The target is a NIPSNAP domain-containing protein from Chloroflexota.

Target sequence: MNKIAHLRVYSIKKGMETDWIKLFNKKLIPEMKKAGIIVETAWMDKENSKFIWIRSYGSTEKDIEEKEKLFYESKWWKENVNYVRGHLGENREITVIYST

Starting minibinder sequence: MKKKERLKKKMKKAKKIYRKFFLEMKAQGKFISLSEFDANLPPELAEIANAFIEEAKKYSLNKMTEEEFDKLMEKVERKLLKKQ

Here is the predicted structure of the unmutated complex.
Amino acid sequence: MNKIAHLRVYSIKKGMETDWIKLFNKKLIPEMKKAGIIVETAWMDKENSKFIWIRSYGSTEKDIEEKEKLFYESKWWKENVNYVRGHLGENREITVIYST
Amino acid sequence: MKKKERLKKKMKKAKKIYRKFFLEMKAQGKFISLSEFDANLPPELAEIANAFIEEAKKYSLNKMTEEEFDKLMEKVERKLLKKQ
Repeated sequence: MNKIAHLRVYSIKKGMETDWIKLFNKKLIPEMKKAGIIVETAWMDKENSKFIWIRSYGSTEKDIEEKEKLFYESKWWKENVNYVRGHLGENREITVIYST
Repeated sequence: MKKKERLKKKMKKAKKIYRKFFLEMKAQGKFISLSEFDANLPPELAEIANAFIEEAKKYSLNKMTEEEFDKLMEKVERKLLKKQ
């Protein structure tokens, strides 16, 4: 079954890497799952404060559109977006990718 | 510089960044996601990114014309200025 996903590479604020990992694992993963977004893998390049991760949406671009909307409509996101952004550095690189 | 003037300056910068991204993706026939838009703004423009997402999630950006996108950005600006 073919999956559509994002490859995401985030700069994390220097010194906040551990706090980010806790926030990601304890809150972001479950909240994304409620919207139908599955985290496939997540890795921290600690030396460069880069967080490399993949989240999948289903099989089509419509799945991305619908599930991102659901996530952005969630109460948790609305209440916590500034706290989440507070962990992030200058850059986020996002690429649409497909399973083979 | 007053808060309102700083916000207008930031909004001008954000409109330029977002419009360029929107037009590039549309010209290439590429799918546009909300999180990709969100990622295009530097951290100092985070307030504008938040306001944009709150309005843009009501629409399908992939079906939106250039004129409709410009109207969306004007609405985002009006809402942010009213909060000041």

Every structure and outcome here is a computed prediction, not a laboratory measurement.

Trial 1 makes the binder loop swap S33->T, and predicted affinity is about the same. Serine only grazes the target's H6, I64 and E68, while threonine hydrogen-bonds to H6 and rests against H6 and I64. The backbone of binder A46 also gains a hydrogen bond to target R85. These additions bring no clear benefit, so the starting design remains the baseline.

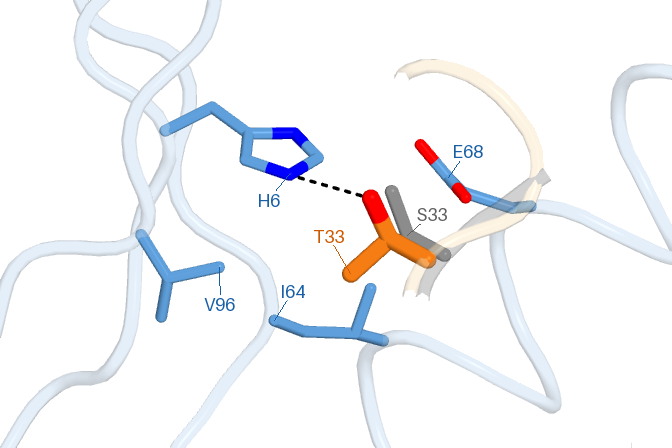
S33->T near target H6, I64, E68 and V96, with the old side chain in gray, the new one in orange and target residues in blue. These views use one predicted model apiece and draw its polar contacts as dashes; the description keeps to bonds found in a majority of the models.

Trial 2 tests D38->Y in the binder's second helix and ranks far lower. Aspartate forms salt bridges with target R85 and R92, and its backbone hydrogen-bonds to R92. With tyrosine, the binder cannot be placed reliably on the target. The likely cause is that a bulky, neutral ring cannot replace a small carboxylate between arginines.

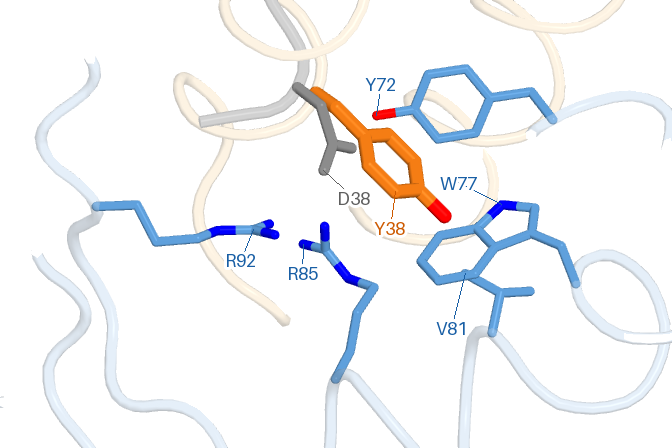
D38->Y with target Y72, W77, V81, R85 and R92.

With N50->L in the third helix, trial 3, predicted affinity decreases. Asparagine lies against target V81 and hydrogen-bonds to N82 and R85. Leucine has no polar group for those bonds and only brushes W77 and V81, which probably explains the loss. Binder K57 gains contact with target K69 and a salt bridge to E73, but these do not compensate.

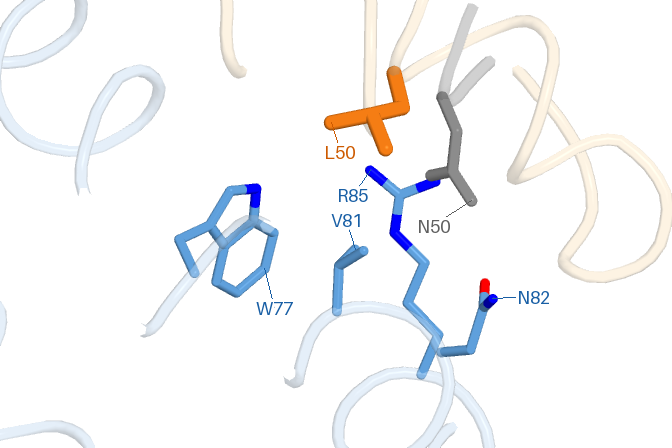
N50->L beside target W77, V81, N82 and R85.

Trial 4 introduces N62->K in a binder loop, and the predicted effect is negative. A glancing contact with target E65 gives way to an equally faint one with E61, and lysine forms no salt bridge despite its acidic neighbors. Binder S33 and E36 gain hydrogen bonds to target E68 and H6, respectively. The contacts do not explain the decline.

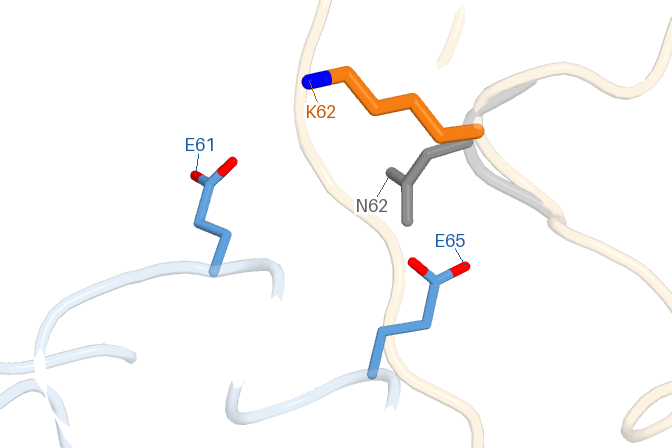
N62->K near target E61 and E65.

In trial 5, the loop swap P43->Q increases predicted affinity. Proline simply rests on target E90. Glutamine keeps that contact and hydrogen-bonds to the target backbone at R85, L88 and G89, while its own backbone bonds to E90. Binder A46 also settles against target R85. The gain plausibly comes from giving this target loop hydrogen-bond donors, which proline lacks in both side chain and backbone. Q43 joins the baseline.

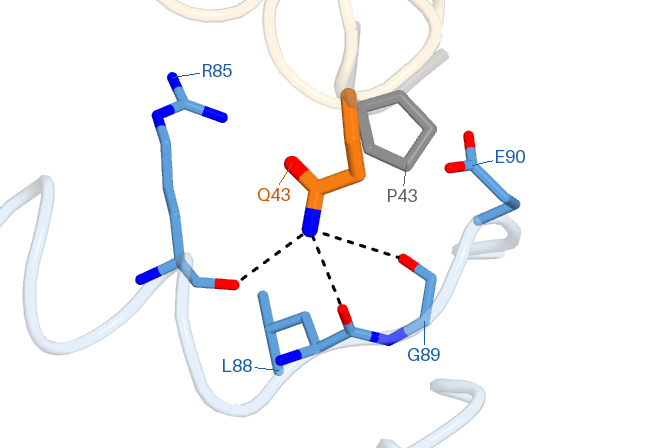
P43->Q with target R85, L88, G89 and E90.

Trial 6, K2->S in the first helix, leaves predicted affinity essentially unchanged. Neither residue has a lasting contact with the target, which fits the neutral result. The contact between binder A46 and target R85 disappears at no evident cost. The baseline keeps K2.

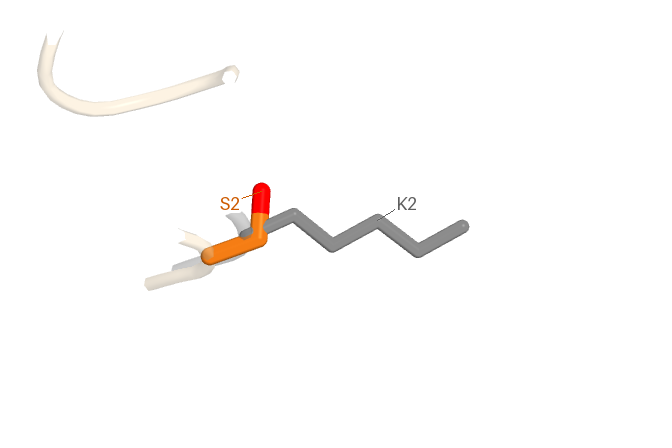
K2->S, with no target residue close enough to be drawn.

Trial 7 makes the loop swap Y59->G and ranks lower. Tyrosine has no consistent target contact, whereas glycine makes a backbone hydrogen bond to target K69, and binder S33 gains a bond to target H6. However, binder D38 loses its backbone bond to target R92, and binder A46 leaves target R85. Tyrosine may support the binder's own shape, with flexible glycine letting the interface shift.

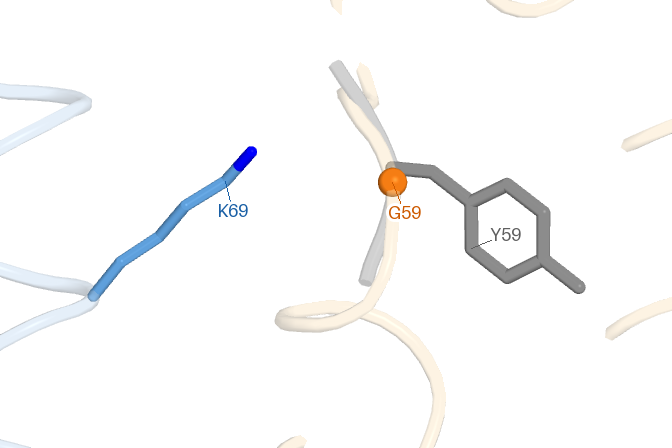
Y59->G beside target K69.

Predicted affinity is lower for F31->Y, the loop swap in trial 8. Both rings lie against target E61, I64 and E65, and tyrosine adds a hydrogen bond to the E65 backbone. Binder E36 also gains a bond to target H6, and binder A39 meets target I94. The contacts give no clear reason for the drop, though partly burying a hydroxyl may cost more than its bond returns.

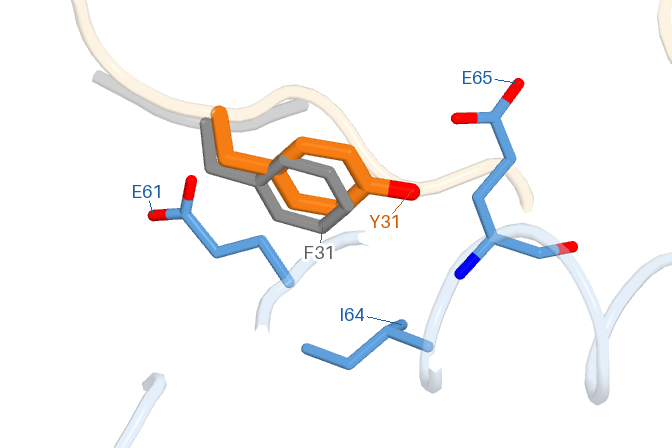
F31->Y against target E61, I64 and E65.

Trial 9 tests Q43->R, and predicted affinity decreases. Of glutamine's hydrogen bonds to the target, arginine keeps only the one to the L88 backbone, and it brings a positive charge close to target K13. A poorer fit and charge repulsion probably both contribute. The baseline retains Q43.

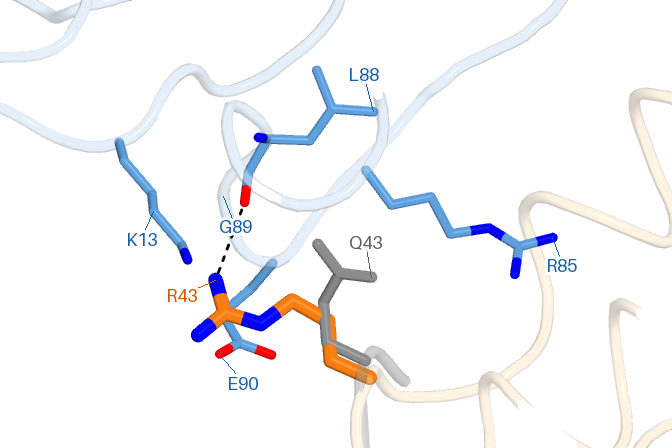
Q43->R with target K13, R85, L88, G89 and E90.

For D38->I in trial 10, the predicted effect is strongly negative. Isoleucine cannot reproduce aspartate's salt bridges to target R85 and R92, and no dependable bound arrangement emerges. Since an aromatic and an aliphatic replacement both fare so poorly, the missing negative charge is the likeliest shared cause.

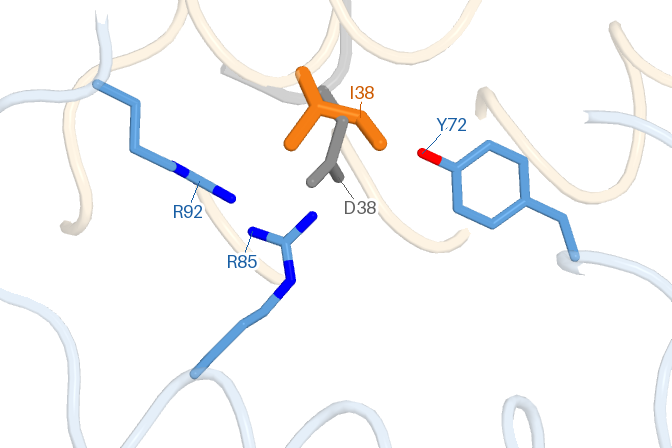
D38->I near target Y72, R85 and R92.

Trial 11 places S60->Y in a binder loop, and predicted affinity is far lower. Serine's hydrogen bond to target E65 becomes a packing contact. Binder S33 gains a bond to target H6, but binder D38 loses its backbone bond to target R92, and binder Q43 and A46 both lose contact with target R85. The spread of these losses suggests that the large ring displaces the binder.

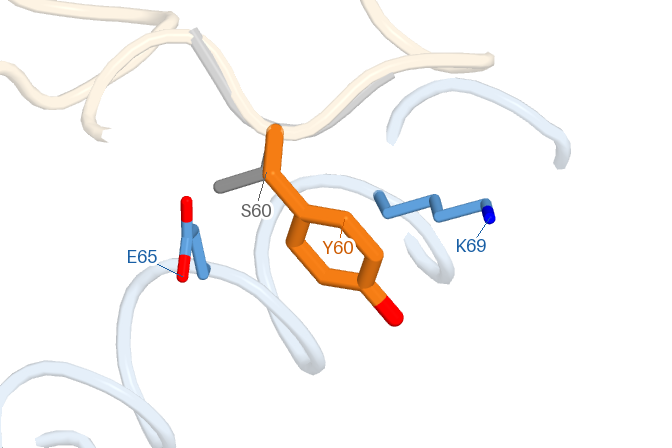
S60->Y beside target E65 and K69.

L34->F, in the second helix, ranks lower in trial 12. Phenylalanine preserves leucine's backbone hydrogen bond to target E68 and its contact with Y72, and also reaches K69. Meanwhile, binder K57 loses its bond to the backbone of target Y72. The ring may crowd a spot that leucine already fills well.

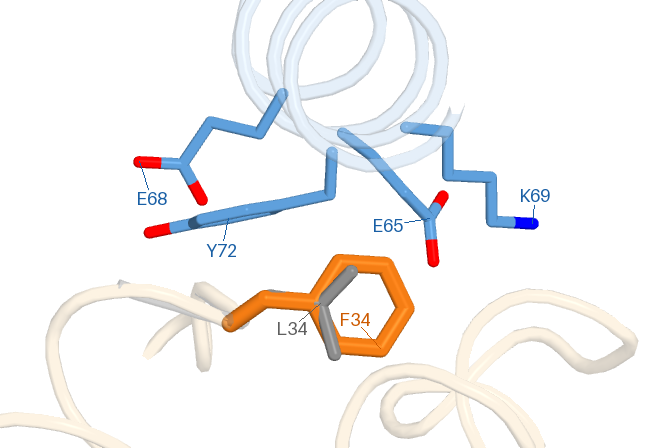
L34->F with target E65, E68, K69 and Y72.

Trial 13 makes the swap E36->G in the same helix, with a negative predicted effect. Glutamate lies against target I94, which glycine hardly reaches. Binder A39 loses contact with target R92, and binder D38 trades its backbone bond to that arginine for packing. New contacts from binder S33 to target H6 and binder S35 to target Y72 do not offset this. Glycine probably uncovers I94 and may also loosen the helix.

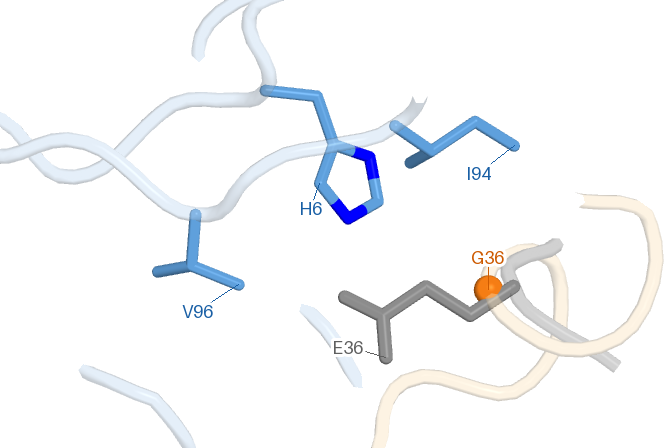
E36->G near target H6, I94 and V96.

In trial 14, N50->D decreases predicted affinity. Aspartate forms a salt bridge with target R85 but gives up asparagine's contact with V81 and hydrogen bond to N82. Binder Q43 also loses its hold on target G89 and E90, although binder S35 gains contact with target Y72. Together with the leucine result, this suggests that the site suits an amide, which can both donate and accept hydrogen bonds.

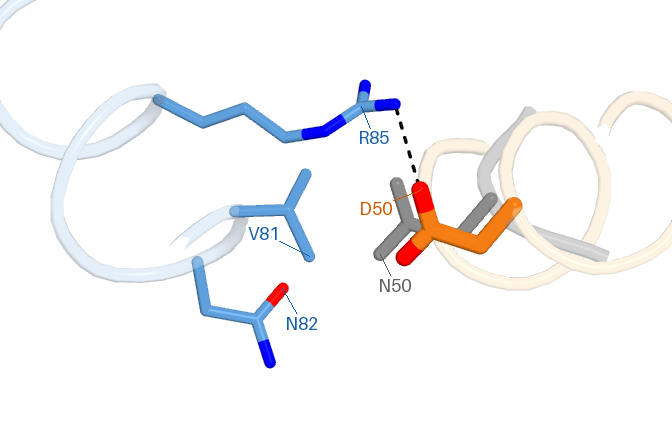
N50->D beside target V81, N82 and R85.

Trial 15 tests A39->F in the second helix and ranks lower. Alanine touches target R92, and phenylalanine extends that contact to L88. Neighboring binder D38, however, loses its salt bridge and backbone bond to target R92 and engages target Y72, as does binder S35. Binder Q43 loses its bond to the backbone of target R85. The added bulk appears to disrupt a more valuable charge pair.

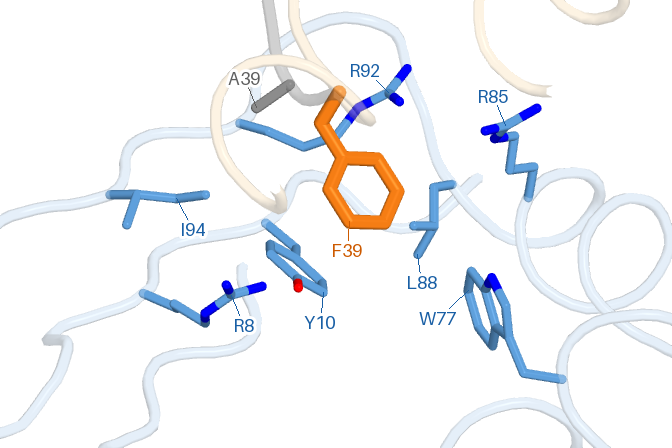
A39->F among target R8, Y10, W77, R85, L88, R92 and I94.

With K57->T in the third helix, trial 16, predicted affinity is higher. Lysine lies along target Y72 and E73 and bonds to the Y72 backbone, but sits near the like charge of target K78. Threonine rests on K69 and E73 and makes a backbone hydrogen bond to K69. Binder S35 gains contact with target Y72, while binder A46 leaves target R85. Relief of repulsion and the new fit at K69 are plausible reasons for the gain. The baseline now carries T57 along with Q43.

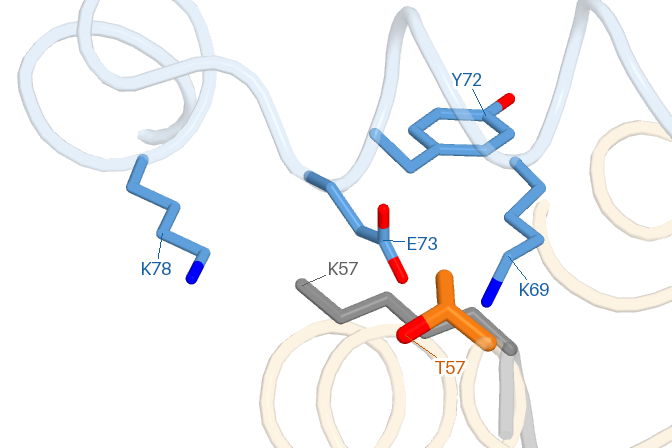
K57->T with target K69, Y72, E73 and K78.

Trial 17, E36->Q, has a neutral predicted effect. Glutamine keeps the contact with target I94 and adds a hydrogen bond to its backbone, while binder S33 gains one to target H6. Set beside the glycine result, this suggests that a side chain covering I94 matters more than its charge. The baseline keeps E36.

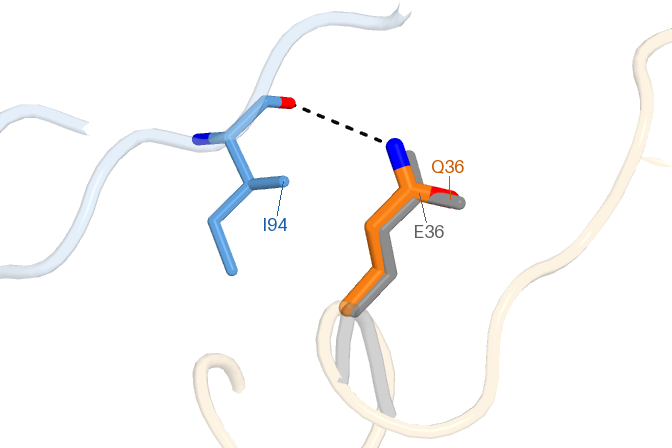
E36->Q beside target I94.

Trial 18 makes the swap N40->Q in the second helix and ranks about the same. Neither amide keeps up a contact with the target, so the extra length presumably has little to act on. The swap is not carried forward.

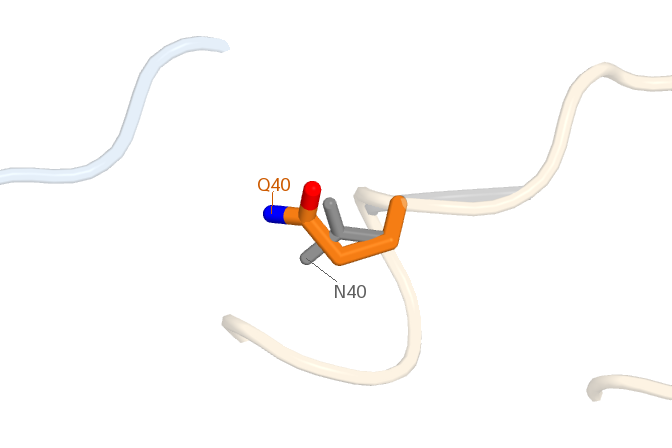
N40->Q, with no target residue near enough to be shown.

The best design overall combines P43->Q and K57->T. Its predicted affinity is higher than that of the starting design, and its interface is modelled with confidence.

Final sequence: MKKKERLKKKMKKAKKIYRKFFLEMKAQGKFISLSEFDANLPQELAEIANAFIEEATKYSLNKMTEEEFDKLMEKVERKLLKKQ

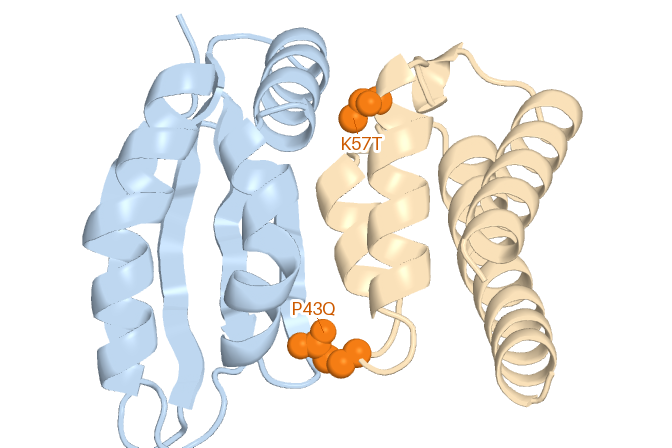
The whole final complex, with the target in pale blue, the binder in pale orange and the side chains changed by P43->Q and K57->T as orange spheres.

Against this target, the predictions favor a binder with aspartate at position 38, paired with target R85 and R92, and a small polar residue such as serine at 60, bonded to target E65. Swaps at these positions cause the largest predicted losses. Neutral amides are preferred at binder positions 43 and 50, with glutamine reaching the target backbone at R85, L88 and G89, and asparagine meeting target V81, N82 and R85. At binder position 57, near target K78, short, uncharged threonine is favored over lysine.

For packing, the predictions favor phenylalanine at binder position 31 against target E61, I64 and E65, leucine at 34 against target Y72, glutamate or glutamine at 36 over target I94, and a small residue at 39 beside target R92. In the best design, binder S35 also bonds to target R8 and E68, and binder I53 rests on target Y72, though neither position is tested. Binder N62 bonds to target E65.

The changes to avoid are hydrophobic replacements at binder positions 38 and 50, aromatic bulk at 34, 39 and 60, a ring hydroxyl at 31, positive charge at 43 and 62, aspartate at 50, and glycine at 36 and 59. An added contact often brings no predicted gain, so the favored swaps are those that improve the local fit while leaving the polar interactions around target R85 and R92 intact.